# Fitting a minibinder to a VOC domain protein

A phenylalanine on one of the target's strands sits amid a huddle of binder side chains, with more hydrophobic surface beside it and a charged loop nearby. The target is a VOC domain-containing protein from unclassified Chloroflexota, possibly just one domain of it, and its partner is a 71-residue minibinder.

Target sequence: MPDTAFGLSTIGQVLVPVRDAERAAAFYRDALGLRFLFAFPHMAFFDADGVRLYLAEPERRDFDGRATLYFRVPDIGAAVEALEARGVSFGERPHVVHRDGSSELWMCFTKDPDGNNIGLMSEVPLAG

Starting binder: SNYEPFVAHGIPFEGGETLDLSKFEDYPDVKEAIEEELKNLDPDKEYMLVTVFEVDENGKVVDISFDFIKV

Structure prediction before any mutation:
């Protein structure tokens, strides 16, 4: 019989460290288009398809961690155009990072105002 | 009792370190309670401040609770 040992799966919440929660919240809401949930001084919560993004000013000023988040998008070229129209800057155009017999994985990256990495990813099926 | 909870955890800190509690400026009873419990932390251990906000359907905070979780 196969081993049915426990394993983790769904992420419930991710901390995104920021230096100015109001500035960061405006970016995630207005530029990235994420659904706002709740704000309190020095923090804000957003919904990313059931995963909570917790933007937080760390209580320790010497904390220097950064998040890297990858967002799935159906059409990465259209997503980049839409985000660039909102003032988001992408240094490189979307490019293939992996290809197999059935699909290509496309990616590109930007940053939020605090230097957290924001990746876009799209898996594009290959024609027959 | 129909309030949505939001769990805000901090990053680890050592007992005896100072925390920036300015986010609780408008909740002085909560700030004071946190400050009092900070004095009881073991300086040789690491902790996280965990805060739970209960929020009504209009986004208003109706309760704040906290704990220091040893890590």
């Amino acid at each position: 019989m196969p081993d049915t040992a426990f394993g983790l799966s769904t992420i419930g919440q991710v901390l995104v460290p920021v230096r100015d929660a109001e500035r960061a919240a405006a970016f995630y809401r207005d530029a990235l288009g994420l659904r706002f949930l709740f704000a309190f001084p020095h923090m804000a919560f957003f919904d990313a398809d059931g995963v909570r993004l917790y933007l937080a000013e760390p209580e320790r000023r010497d904390f220097d961690g950064r998040a890297t988040l990858y967002f799935r998008v159906p059409d990465i070229g259209a997503a980049v155009e839409a985000l660039e129209a909102r003032g988001v800057s992408f240094g490189e155009r979307p490019h293939v990072v992996h290809r197999d017999g059935s699909s290509e994985l496309w990616m590109c990256f930007t940053k939020d105002p605090d230097g957290n990495n924001i990746g876009l990813m799209s898996e594009v099926p290959l024609a027959g | 009792s129909n309030y949505e909870p939001f769990v805000a955890h901090g990053i680890p800190f050592e007992g005896g370190e100072t925390l920036d509690l300015s986010k609780f400026e408008d909740y002085p009873d909560v700030k004071e309670a946190i400050e009092e419990e900070l004095k009881n932390l073991d300086p040789d251990k690491e902790y996280m401040l965990v805060t739970v906000f209960e929020v009504d359907e209009n986004g208003k905070v109706v309760d704040i609770s906290f704990d220091f979780i040893k890590v």

That phenylalanine is F40, and the loop carries E59 and R60. Every structure and binding outcome here is computed, with nothing measured experimentally. Each design mutates the template, meaning the best binder so far, and is compared with it.

## 1. A8M and L49I

Binder A8, on the first strand, rests against target M43 and Y54, while second-strand L49 grazes E59. What do methionine and isoleucine do here? Predicted binding is reduced, and no reliable pose emerges. Methionine may crowd the site, though either mutation could be responsible.

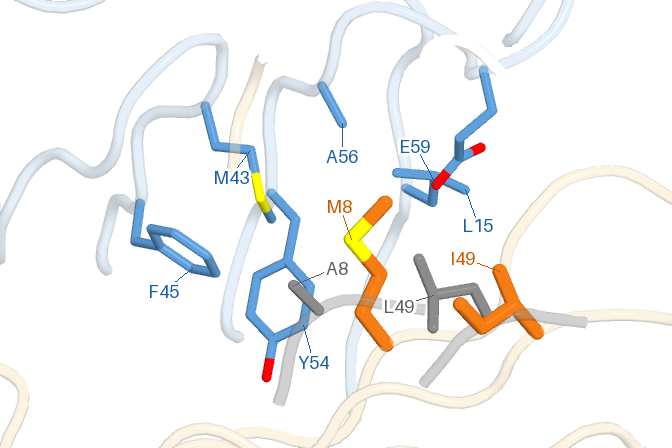
A8M and L49I near target M43, Y54 and E59, with old side chains gray, new ones orange and target residues blue. Throughout, dashed lines are the polar contacts of just the one model drawn; only those that persist from model to model count as bonds in the text.

## 2. F6V

Can valine replace the binder's first-strand F6, which lies against target L37, F38, F45 and R52? This design is predicted to bind worse, and its placement is uncertain. Valine probably covers too little of this largely hydrophobic patch.

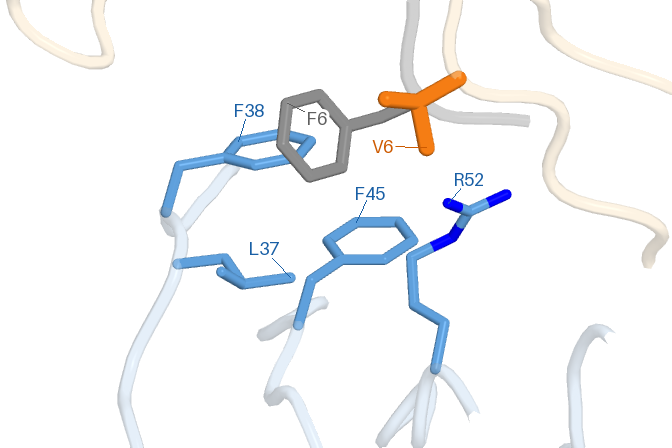
F6V beside target L37, F38, F45 and R52.

## 3. A8E and E17M

What if binder A8, against target M43 and Y54, becomes glutamate, while loop residue E17, brushing R60, becomes methionine? The result is a predicted loss, without a dependable pose. Burying a charge at position 8 is one plausible cost.

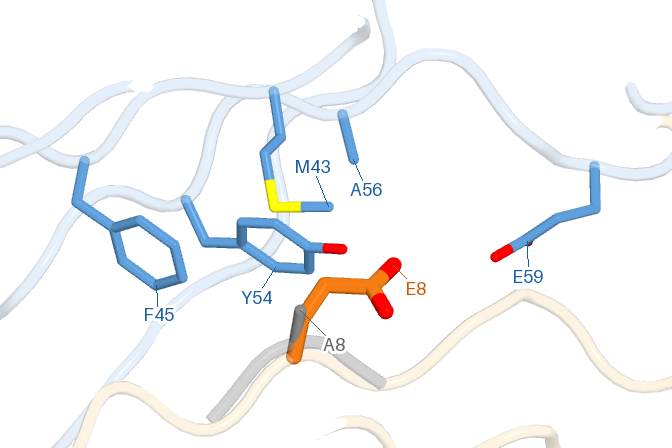
A8E near target M43, F45 and Y54.

## 4. E17V

Does binder E17's faint contact with target R60 matter? Valine is predicted to be tolerated, and the template stays. V17 makes no lasting target contact, suggesting that this position contributes little.

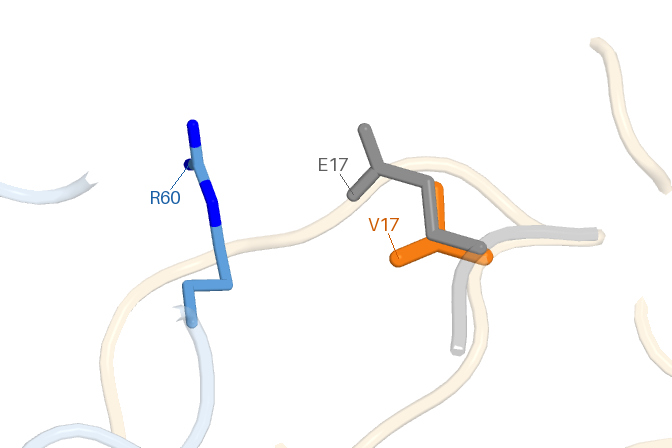
E17V beside target R60.

## 5. F6V and A8I

How do branched side chains fare at binder F6, on the target's F38 patch, and A8, against M43 and Y54? The pair is predicted to bind more weakly, with no clear pose. Extra bulk at position 8 apparently cannot compensate for the missing ring.

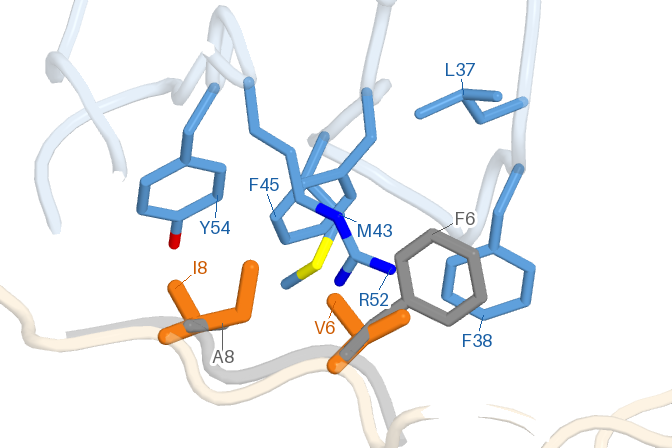
F6V and A8I near target F38, M43, F45 and Y54.

## 6. F6V and K23G

Binder loop residue K23 lies along target F40 through M43 and forms a salt bridge with E59. What happens when it becomes glycine and F6, on the F38 patch, becomes valine? Predicted binding falls, and the pose is unresolved. F6V alone already gives a loss, so glycine's share is unknown.

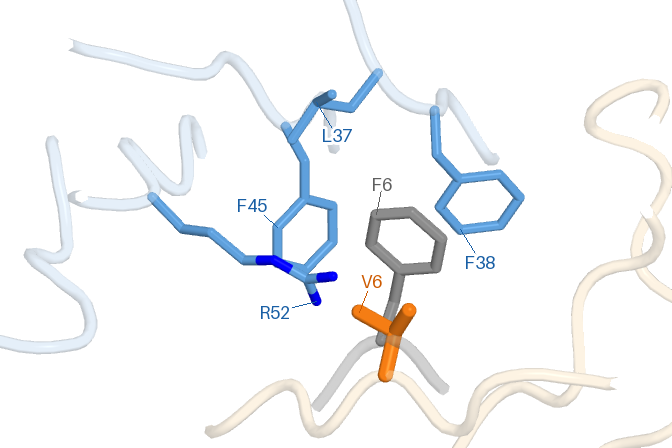
F6V amid target L37, F38, F45 and R52.

## 7. F13E

Would glutamate suit the binder's first-strand position 13, where phenylalanine leans on target R60? The predicted loss is large, leaving no trustworthy pose. An aromatic face can pack against arginine, and an opposite charge seems a poor substitute here.

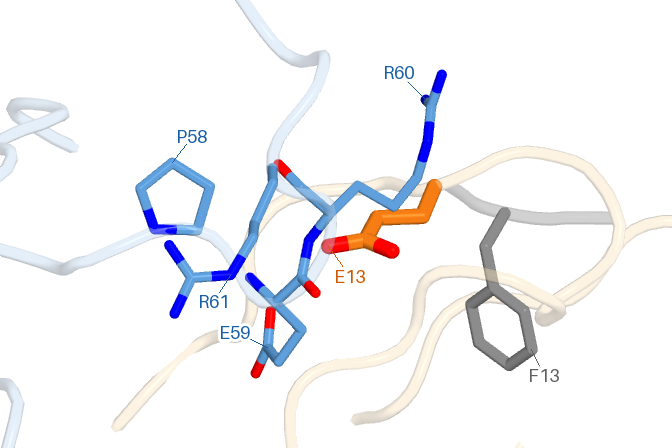
F13E beside target P58, E59, R60 and R61.

## 8. H9A

The binder's first-strand H9 only skims target Q13, L15 and Y54. What does trimming it to alanine do? Predicted binding is improved, and H9A enters the template.

A9 nestles against target Y70 and hydrogen-bonds to it through the backbone. Binder V7 and P12 also reach target L105 and N117, respectively. A small side chain probably lets the strand approach Y70.

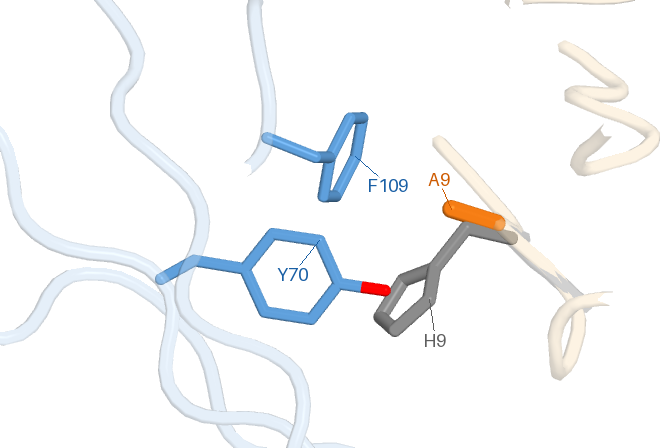
H9A near target Y70 and F109.

## 9. I11L and K23F

The binder's first-strand I11 touches target P17 and P58, while K23 spans F40 through M43 and pairs with E59. Can leucine and phenylalanine take their places? The combination is predicted to be damaging.

L11 trades P17 for target F63, and F23 keeps only H42 and M43. The missing salt bridge may contribute, though the mutations are not separated.

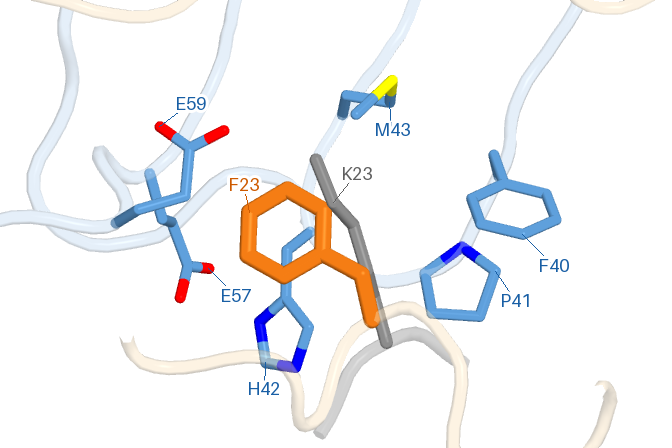
K23F beside target F40, H42, M43 and E59.

## 10. A9V and D20R

Binder A9 sits against target Y70, and loop residue D20 shares a backbone hydrogen bond with E59. What follows from valine and arginine? This design is predicted to bind far worse and cannot be placed reliably. Crowding at Y70 or the reversed charge could be responsible.

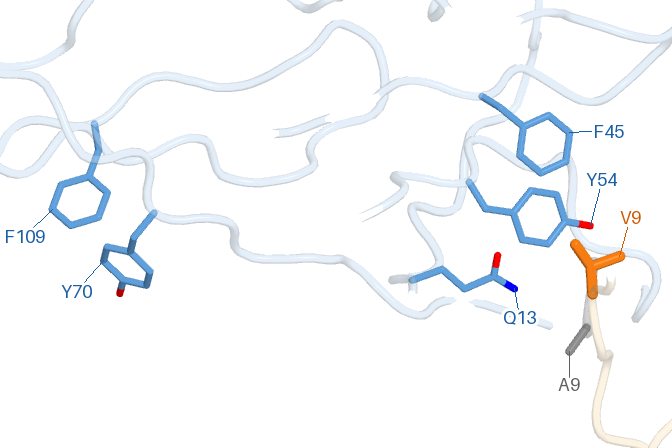
A9V near target Y54, Y70 and F109.

## 11. K23I

Binder K23 offers both packing along target F40 through M43 and a charge for E59. How does uncharged isoleucine compare? Predicted binding is reduced.

I23 retains F40, P41 and H42 but loses M43 and E59. Lysine likely fits because its long hydrocarbon stem crosses hydrophobic surface and delivers a positive tip to the glutamate.

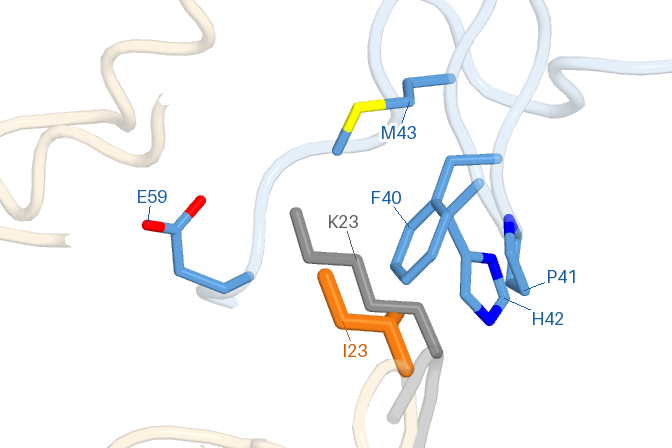
K23I near target F40, P41, H42 and E59.

## 12. L19F and F53M

What if binder loop residue L19, touching target E59, gains a ring while second-strand F53, against F38, F40 and M43, gives one up? The outcome is a predicted loss. Both positions keep their partners and M53 adds target F45, so the contacts offer no clear explanation.

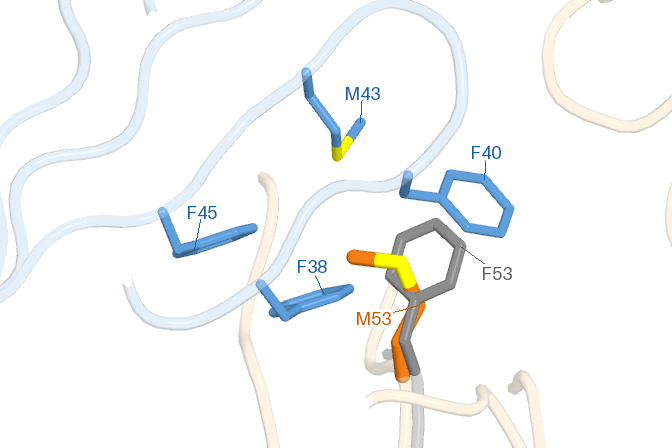
F53M among target F38, F40, M43 and F45.

## 13. K70R

On the binder's third strand, K70 touches target E92 and hydrogen-bonds to it through the backbone. Does arginine make a difference? Predicted binding is essentially unchanged, so lysine stays. R70 still touches E92, without the hydrogen bond.

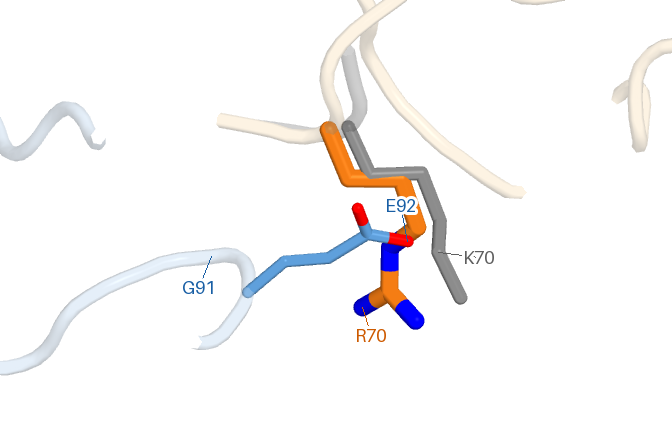
K70R beside target G91 and E92.

## 14. K70G

What about removing that binder side chain from target E92 altogether? Glycine is predicted to be tolerated, though it is not carried forward. G70 keeps the backbone bond and loses the packing, suggesting that the side chain is dispensable.

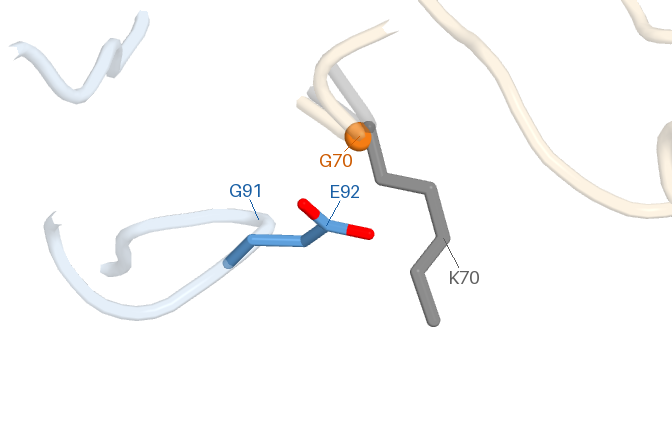
K70G beside target G91 and E92.

## 15. A9H and G10A

Binder A9 holds target Y70, while its neighbor G10 hardly reaches E59. What happens with histidine back at 9 and alanine at 10? The pair is predicted to bind more tightly and becomes the template.

A10 takes over the Y70 backbone bond and touches target F109. H9 now lies against M43 and Y54, hydrogen-bonding to Y54 and E59. Binder F6 moves to target H98 and D100, leaving V7 on the F38 patch. The strand appears to have slid by one residue, which would explain why histidine now has a useful place.

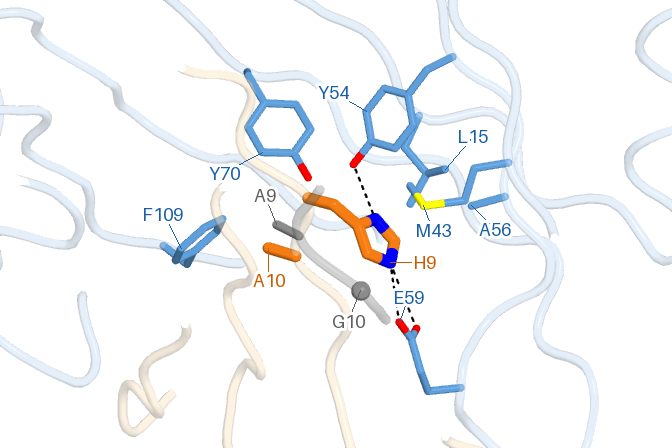
A9H and G10A near target M43, Y54, E59, Y70 and F109.

## 16. F6P and V7W

With binder F6 against target H98 and D100, and V7 against F38, F45 and R52, what do proline and tryptophan bring? They give a predicted gain, and both are kept.

W7 covers target L37, F38, F45, R52 and Y54, while the P6 backbone bonds to R52. Tryptophan plausibly inherits F6's original job, which would explain why position 6 can now give up its ring. Neither mutation is tested alone.

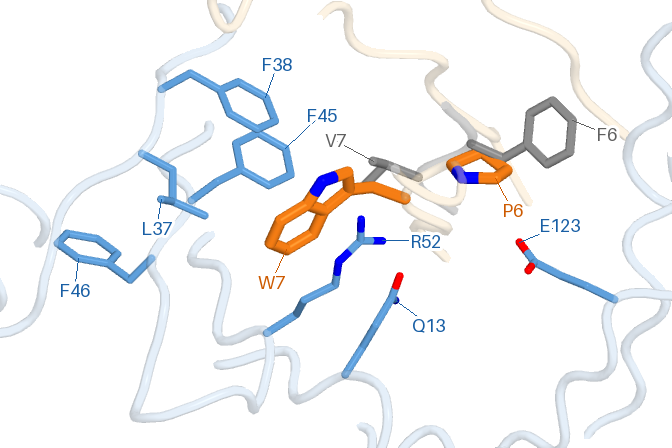
F6P and V7W near target L37, F38, F45 and R52.

## 17. A10L and Y27W

Binder A10 meets target Y70 and F109, and loop residue Y27 rests on F40. What does enlarging both do? Predicted binding is sharply reduced.

Both keep their partners, and L10 adds target N117, but binder I11 and P12 lose P58 and N117, respectively. Leucine may displace the strand, although tryptophan could also be at fault.

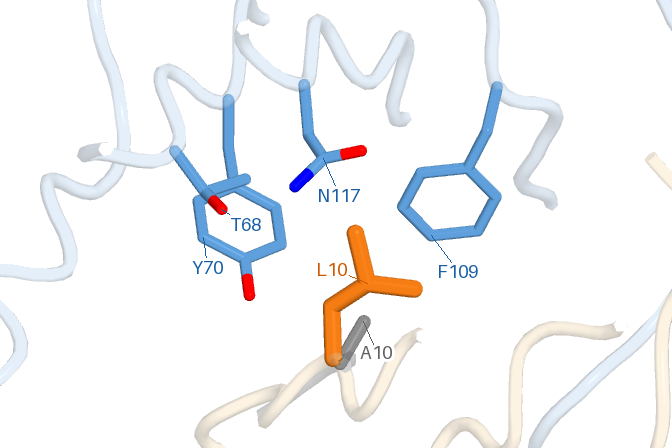
A10L near target T68, Y70, F109 and N117.

## 18. Y3L and P5G

In the binder's N-terminal loop, Y3 hydrogen-bonds to target E123 and the P5 backbone to R52. How do leucine and glycine fare? Together they are predicted to be advantageous, and both join the template.

L3 settles on target F38, G5 only brushes R52, and binder N2 gains hydrogen bonds to D47 and the G50 backbone. Glycine's flexibility may let the loop rearrange as leucine finds hydrophobic surface.

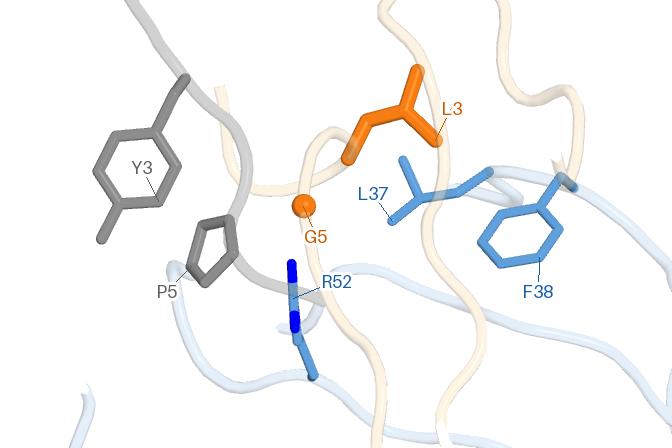
Y3L and P5G near target L37, F38 and R52.

## What this target wants

Design 18 is the best overall, with a confidently modelled interface and far better predicted binding than the start. It carries Y3L, P5G, F6P, V7W and G10A, with H9 restored.

Final binder: SNLEGPWAHAIPFEGGETLDLSKFEDYPDVKEAIEEELKNLDPDKEYMLVTVFEVDENGKVVDISFDFIKV

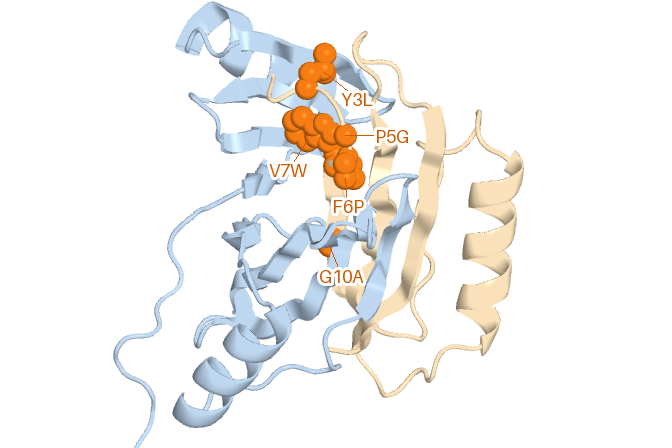
The final complex, with the target pale blue, the binder pale orange and side chains that differ from the start shown as orange spheres.

The predictions favor a first strand that places a large aromatic on target L37, F38, F45 and R52, and a small residue against Y70. Binder W7 and A10 fill these roles, with H9 between them bonding to Y54 and E59. Ahead of the strand, L3 and G5 are favored as a pair.

At the target's charged loop, the predictions favor aromatic F13 against R60 and long, positive K23 reaching E59. Binder F24, Y27, F53, V61 and I64 surround target F40 with hydrophobic surface, though none is tested alone. Positions 17 and 70 appear permissive.

The predicted losses argue against leaving the F38 patch without a ring, putting an acid at 13 or making 23 hydrophobic. Bulk facing Y70 also looks risky, although that evidence comes only from paired mutations.